# Fitting a helical minibinder to a Holliday junction resolvase

How does a small protein grip a surface studded with arginines? Each offers a positive charge, but also a long side chain to pack against, and burying a charge means giving up its water. The target, a Holliday junction resolvase from a Hadesarchaea archaeon, mixes such arginines with aromatic rings.

Target sequence: MVTPKSRGTRWEYRVAYRFERWGYQWKRSGSSLGSYDLLILRDGRPRFLVSCKKTMGDRLYVPLSEVEELEREARGFGAKPLLCFGFRRTSPLVCEPGKLRKSGGESYRLERGDGEPLDEWLERREGRCRRG

Starting binder, 63 residues: MSEEEEELEEELDRAFDEFFDELMRKYGEDNERELARAFARASDEPDFATRFRILRRVARRLA

The two are predicted to dock like this:
């Protein structure tokens, strides 16, 4: 029985549901030791590997090594790596690793103004396909 | 929004999360996806009465 990380798990469900509404399937990682929390699929194929982050504070820090491992694992799945994150009372936000702000240290820093709403990001990808 | 209303909303947020955690503890082994969907849908609702109603509906179904 896993009980101690309820806040992180609740956040993962909120993120997963956003993908599900746009026609994706999701599986939670079977291991908390990996670099990702969600595997997102469509049409039987991996599409995204998602790391989920949530804080009640104003800033999130993500180690450079963690992002590098997420990118490596995503390549292994043939999927795009994503960071989905949130702050107190925010809807899910998303940022691709290649768009993280430069860091002079050993981590990236995320604030409320970083990334974009996950729903808007998904709409752009799927709405463009439908229009086309 | 007044300071008193903000405190009430924070208390309701916590109560909602705790209710979900209780449902997941009681029923989650066999019902994770259904509970997760209900929680995520409810969390998108701005009205707290509606949020709790969504979770209560699923709880009654699983009881």
């Amino acid at each position: 029985m896993v009980t101690p990380k309820s806040r992180g798990t609740r956040w993962e469900y909120r993120v997963a549901y956003r993908f599900e509404r746009w026609g994706y399937q999701w599986k939670r990682s079977g291991s908390s030791l990996g670099s990702y929390d969600l595997l997102i699929l469509r049409d039987g194929r991996p599409r995204f590997l998602v790391s989920c982050k949530k804080t009640m504070g104003d800033r999130l820090y993500v180690p450079l090594s963690e992002v590098e491992e997420l990118e490596r694992e995503a390549r292994g799945f043939g999927a795009k790596p994503l960071l989905c994150f949130g702050f107190r009372r925010t809807s899910p936000l998303v940022c691709e690793p290649g768009k993280l702000r430069k860091s002079g240290g050993e981590s990236y820093r995320l604030e409320r103004g970083d990334g974009e709403p996950l729903d808007e990001w998904l709409e752009r990808r799927e709405g463009r396909c439908r229009r086309g | 929004m007044s300071e008193e209303e903000e405190e009430l909303e924070e208390e309701l947020d916590r109560a909602f999360d705790e209710f979900f955690d209780e449902l997941m503890r009681k029923y989650g082994e066999d019902n994770e996806r259904e509970l997760a969907r209900a929680f995520a849908r409810a969390s998108d609702e701005p009205d707290f009465a509606t949020r709790f109603r969504i979770l209560r509906r699923v709880a009654r179904r699983l009881a």

Every structure and outcome here is computed, and none is measured. Each trial swaps binder residues in the reference, the best design so far, which at first is the starting binder.

## 1. Ala36→Val

Ala36 rests against the target's Tyr13. What does Ala36→Val do? Predicted affinity falls. Valine still touches the ring, but the binder's Glu32 loses its packing on Tyr13 and its salt bridge to the target's Arg28. The branched side chain probably crowds a tight spot.

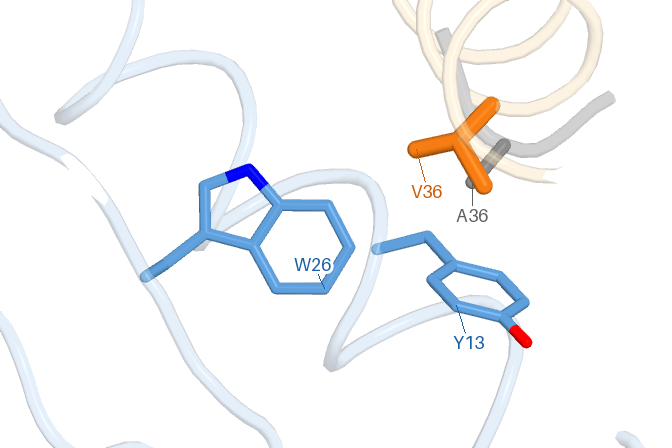
Ala36→Val beside the target's Tyr13 and Trp26, with the old side chain gray, the new one orange and target residues blue. Only one of the repeated predictions is pictured each time, with dashes for its possible hydrogen bonds; the text counts only contacts that most of the models share.

## 2. Asp21→Asn, Met24→Ile, Glu32→Leu

Asp21 packs and pairs with the target's Arg10. Met24 and Glu32 lie on its Tyr13, and Glu32 also hydrogen-bonds to that tyrosine and pairs with Arg28. What follows from Asp21→Asn, Met24→Ile and Glu32→Leu together? Predicted affinity falls sharply, and the model cannot place the binder reliably. Removing two salt-bridging acids may be responsible, though no swap is isolated.

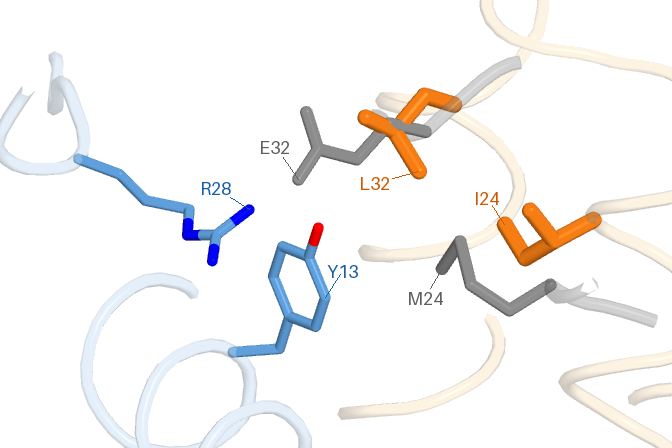
Glu32→Leu and Met24→Ile near the target's Tyr13 and Arg28.

## 3. Asp17→Asn

Asp17 packs against the target's Arg10 and forms a salt bridge with it. How does the neutral amide of Asp17→Asn compare? The modelled interaction gets stronger, and this becomes the reference. Asn17 keeps the packing without the bridge, and the binder's Asp13 and Asp44 lose bridges to the target's Arg89 and Arg21. The contacts do not explain the gain; perhaps, with the binder's Asp21 already serving Arg10, a second acid is surplus.

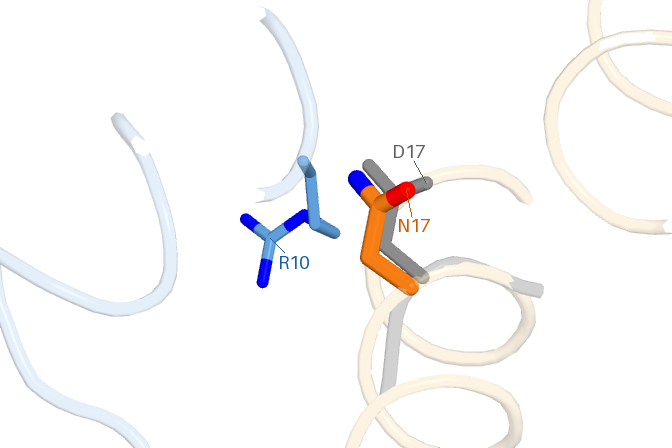
Asp17→Asn beside the target's Arg10.

## 4. Arg33→Lys

In the reference, Arg33 packs against the target's Trp26. Does Arg33→Lys make a difference? It is predicted to boost binding and is carried forward. Lysine keeps the packing and hydrogen-bonds to the Trp26 backbone, as arginine did in the starting design. Its slimmer tip may reach that strand more easily.

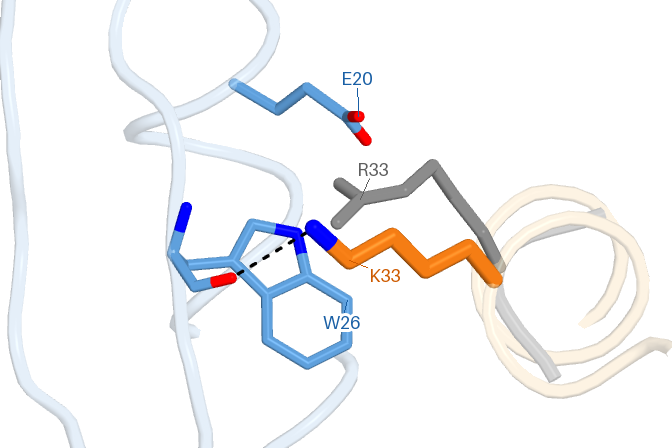
Arg33→Lys with the target's Glu20 and Trp26.

## 5. Glu10→Asp

Glu10 packs and pairs with Arg88 in a target loop. What happens when Glu10→Asp shortens the acid? Predicted affinity holds level, so the reference stands. Aspartate gives up the packing but bridges both Arg88 and Arg89, while the binder's Glu9 gains packing on Arg89. The changes seem to cancel.

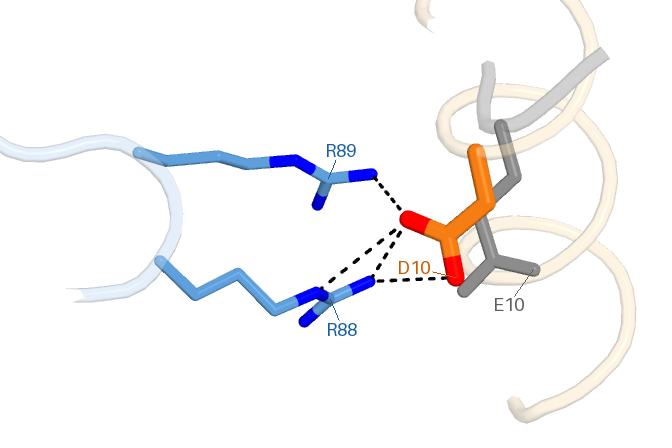
Glu10→Asp with the target's Arg88 and Arg89.

## 6. Glu18→Ala

Glu18 touches the target's Val2. What is the effect of Glu18→Ala? The swap is predicted to be tolerated, without displacing the reference. Alanine makes no lasting contact, which suggests that this touch contributes little.

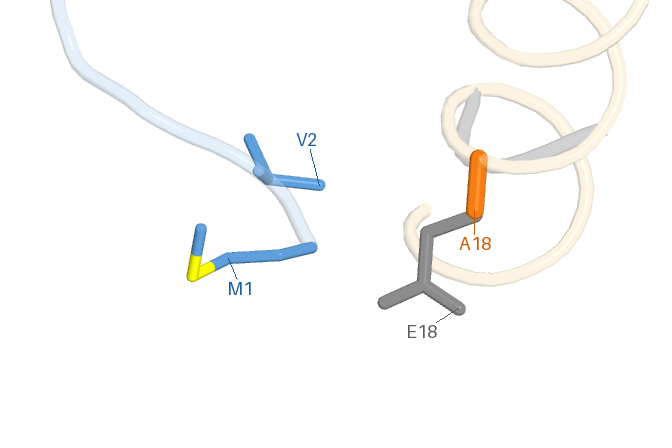
Glu18→Ala near the target's Met1 and Val2.

## 7. Glu10→Asp, Glu18→Ala, Phe39→Tyr

Phe39 lies against the target's Arg10 and Arg14. What if Phe39→Tyr joins Glu10→Asp and Glu18→Ala, at the positions touching Arg88 and Val2? Predicted affinity rises, and all three enter the reference. Asp10 again bridges the two loop arginines, Ala18 sits free, and Tyr39 keeps both packing partners. A more polar ring may suit these charged neighbours, but tyrosine is never tried alone, so the gain belongs to the combination.

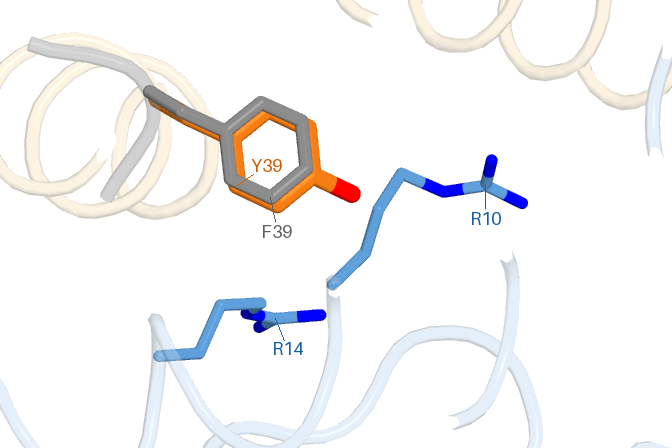
Phe39→Tyr against the target's Arg10 and Arg14.

## 8. Glu3→Arg, Arg41→Tyr, Glu45→Leu

Glu3 and Glu45 have no regular target partner, and Arg41 only grazes the target's Tyr17. How do Glu3→Arg, Arg41→Tyr and Glu45→Leu fare? The modelled interaction is about as strong as before, and none is kept. Tyr41 packs on Tyr17 while the other two stay clear, so an added contact need not bring a predicted gain.

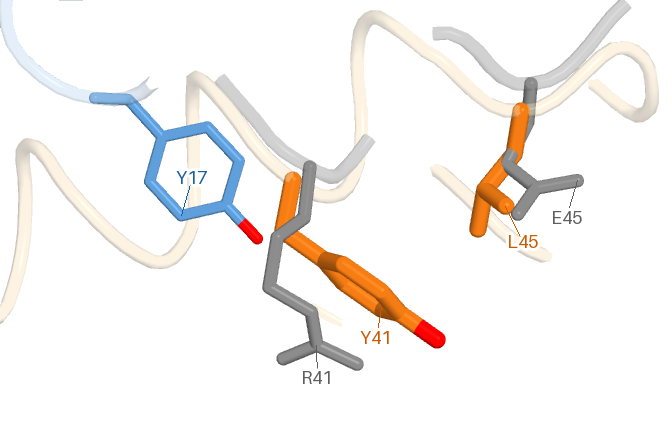
Arg41→Tyr and Glu45→Leu near the target's Tyr17.

## 9. Met24→Leu, Glu32→Gly, Lys33→Leu

Met24 touches the target's Tyr13, Glu32 engages Tyr13 and Arg28, and Lys33 holds Trp26. What comes of Met24→Leu, Glu32→Gly and Lys33→Leu? The set is predicted to be severely damaging, and no trustworthy complex emerges. Neither glycine nor leucine can make the old side-chain hydrogen bonds, and glycine may loosen the helix, but the causes cannot be separated.

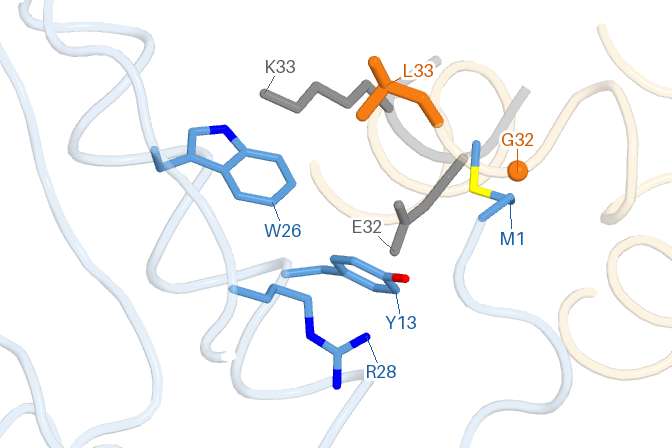
Glu32→Gly and Lys33→Leu with the target's Met1, Tyr13, Trp26 and Arg28.

## 10. Glu3→Arg

Glu3, near the binder's amino terminus, has no steady contact with the target. Does the charge reversal Glu3→Arg register by itself? Predicted affinity is essentially unchanged, and the reference stays. Arginine finds no partner either, probably because the position is too remote.

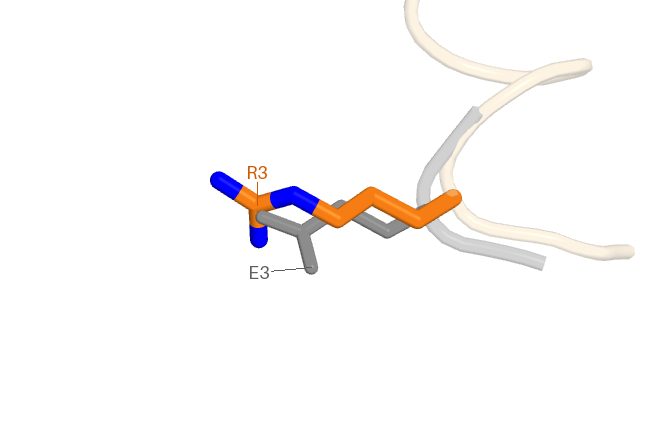
Glu3→Arg, with no target residue near enough to draw.

## 11. Asp21→Gly, Glu32→Asp, Tyr39→His

Asp21 pairs with the target's Arg10, Glu32 meets Tyr13 and Arg28, and Tyr39 covers Arg10 and Arg14. Where do Asp21→Gly, Glu32→Asp and Tyr39→His lead? The modelled interaction gets much weaker, with no dependable binding arrangement. Position 32 keeps its charge but may now be too short; the deleted acid and the smaller ring are equally plausible causes.

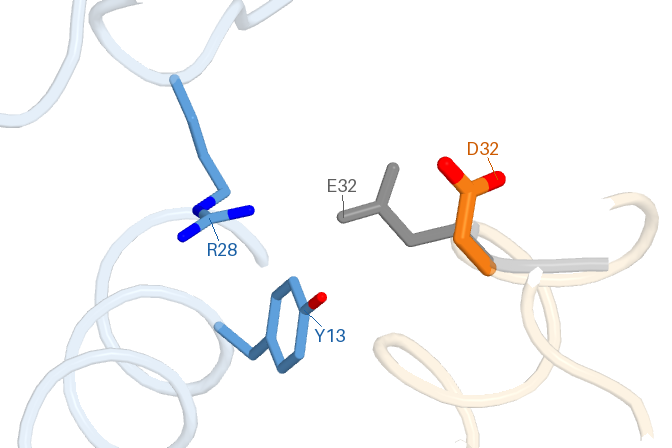
Glu32→Asp with the target's Tyr13 and Arg28, the variant laid onto the earlier design's pose.

## 12. Thr50→Glu

Thr50, on the binder's second helix, has no regular target contact. What does an extra acid, Thr50→Glu, do? It is predicted to be neutral and is not retained. Glutamate also stays out of reach. The binder's Ala40 loses its packing on the target's Arg14, apparently at little cost.

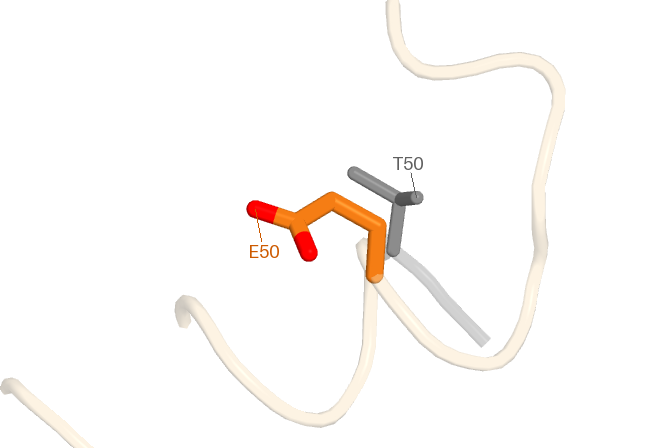
Thr50→Glu, with no target residue within drawing range.

## 13. Phe20→Val

Phe20 spans the target's Arg10 and Tyr13. How does a smaller hydrophobic residue, through Phe20→Val, perform? Predicted affinity falls steeply. Valine reaches only Arg10. Elsewhere on the binder, Tyr39 gains contact with Tyr13, Asn17 hydrogen-bonds to Arg10, and Ala40 leaves the target's Arg14. These adjustments apparently cannot replace a broad ring touching two residues at once.

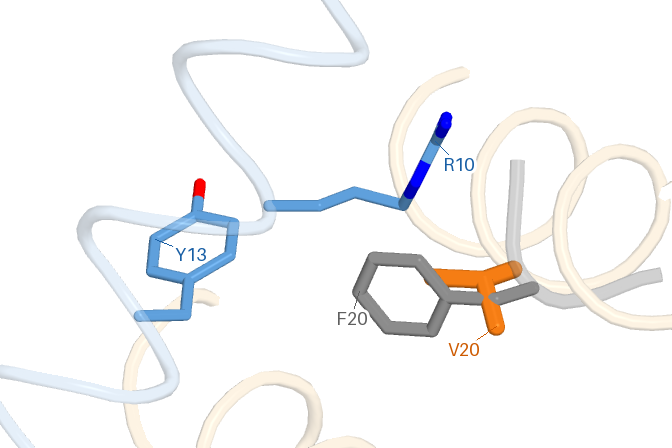
Phe20→Val with the target's Arg10 and Tyr13.

## 14. Glu6→Arg, Asp10→Glu, Arg37→Tyr

Glu6 makes a backbone hydrogen bond with the target's Arg89, Asp10 bridges Arg88 and Arg89, and Arg37 packs and pairs with its Glu20. What results from Glu6→Arg, Asp10→Glu and Arg37→Tyr? Together they are predicted to diminish binding greatly. Arg6 and Glu10 merely brush Arg88. Tyr37 packs on the target's Tyr17 and Glu20 without a salt bridge, although the binder's Asp44 gains one to Arg14. Since Glu10 serves well earlier, repulsion between Arg6 and the loop, or the lost charge at 37, seems the likelier cause.

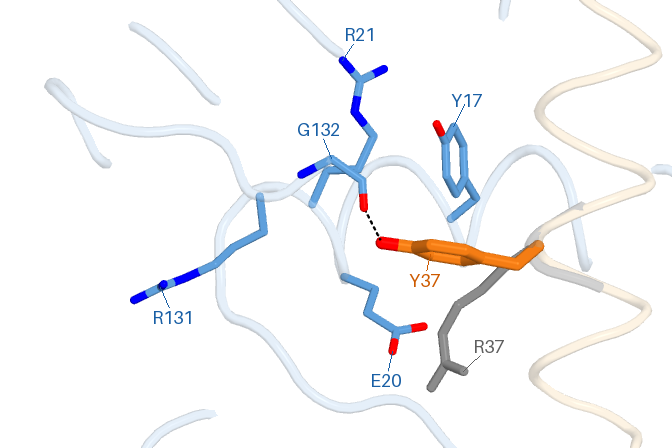
Arg37→Tyr among the target's Tyr17, Glu20, Arg21, Arg131 and Gly132.

## 15. Glu6→Arg, Arg37→Phe, Asp44→Leu

Glu6 contacts the target's Arg89, while Arg37 and Asp44 pair with its Glu20 and Arg18. What about Glu6→Arg, Arg37→Phe and Asp44→Leu? Predicted affinity falls a long way, and the binder's placement becomes uncertain. Hydrophobic replacements would leave two target charges unpaired, though Arg6 could also be responsible.

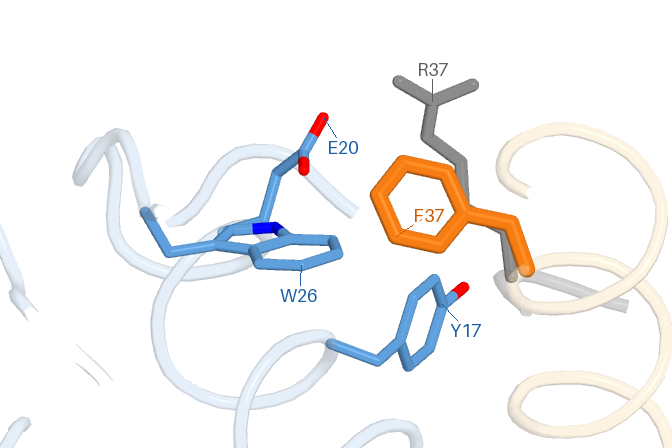
Arg37→Phe with the target's Tyr17, Glu20 and Trp26.

## 16. Glu6→Arg, Arg37→Asn, Ala40→Met

Ala40 nestles against the target's Arg14 and Tyr17. How does Ala40→Met fare alongside Glu6→Arg and Arg37→Asn, at the positions facing the target's Arg89 and Glu20? The trio is predicted to be highly damaging, yielding no convincing complex. Methionine may be too bulky here. Yet Glu6→Arg and the loss of Arg37 always occur together in these trials, so no single swap can be blamed.

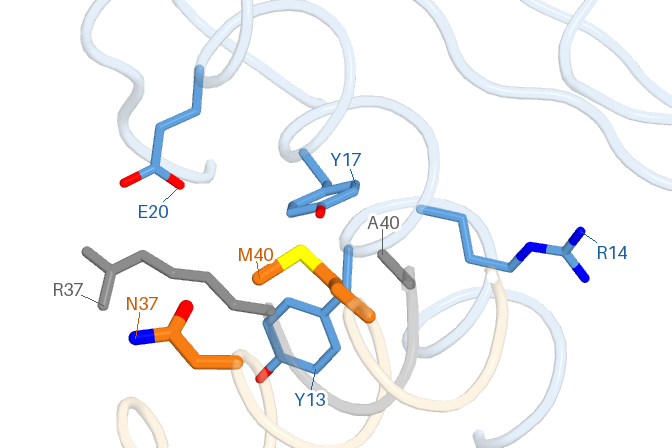
Ala40→Met and Arg37→Asn with the target's Tyr13, Arg14, Tyr17 and Glu20.

## 17. Tyr39→Trp

Tyr39 packs against the target's Arg10 and Arg14. What does the larger ring of Tyr39→Trp bring? The modelled interaction gets far weaker. Tryptophan keeps both partners and adds a hydrogen bond to the Arg10 backbone, while the binder's Ala40 loses contact with Arg14. That loss is harmless in trial 12, so the contacts offer little explanation; the double ring may simply fit poorly.

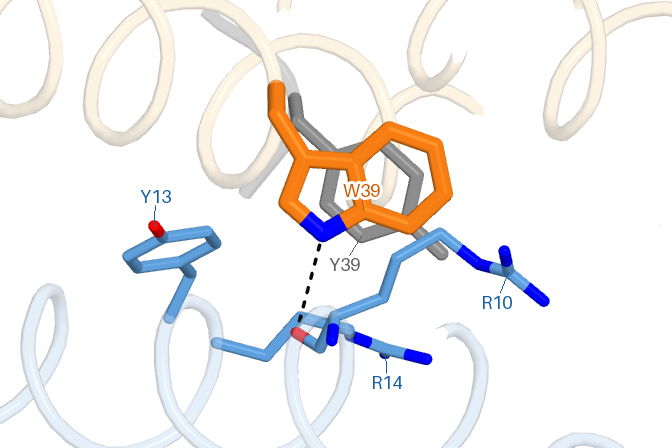
Tyr39→Trp with the target's Arg10, Tyr13 and Arg14.

## What this target wants

The best design comes from trial 7 and carries Glu10→Asp, Asp17→Asn, Glu18→Ala, Arg33→Lys and Phe39→Tyr. Its interface is modelled with confidence, and its predicted binding is far stronger than the starting binder's.

Final binder: MSEEEEELEDELDRAFNAFFDELMRKYGEDNEKELARAYARASDEPDFATRFRILRRVARRLA

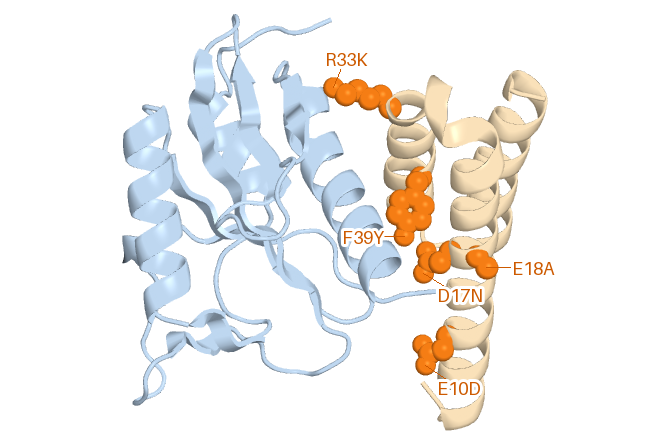
The final complex, with the target pale blue, the binder pale orange and side chains that differ from the start as orange spheres.

The predictions favor one long binder helix with a snug centre: Phe20 across the target's Arg10 and Tyr13, Tyr39 against Arg10 and Arg14, and a small Ala36 on Tyr13. They prefer neutral Asn17 beside the target's Arg10, and Lys33 at its Trp26.

Around this centre, the favored design matches charges. Binder acids at 9 and 10 face the target's Arg88–Arg89 loop, and Asp21, Glu32 and Asp44 meet its Arg10, Arg28 and Arg18. The binder's Arg37 answers the target's Glu20. Glu6, Met24 and Ala40 also touch the target, but like most of these charged positions they are tested only in groups. Binder positions 3, 18 and 50 appear permissive.

The predictions argue against shrinking Phe20, enlarging Ala36, placing tryptophan at 39, or disrupting several charged contacts at once.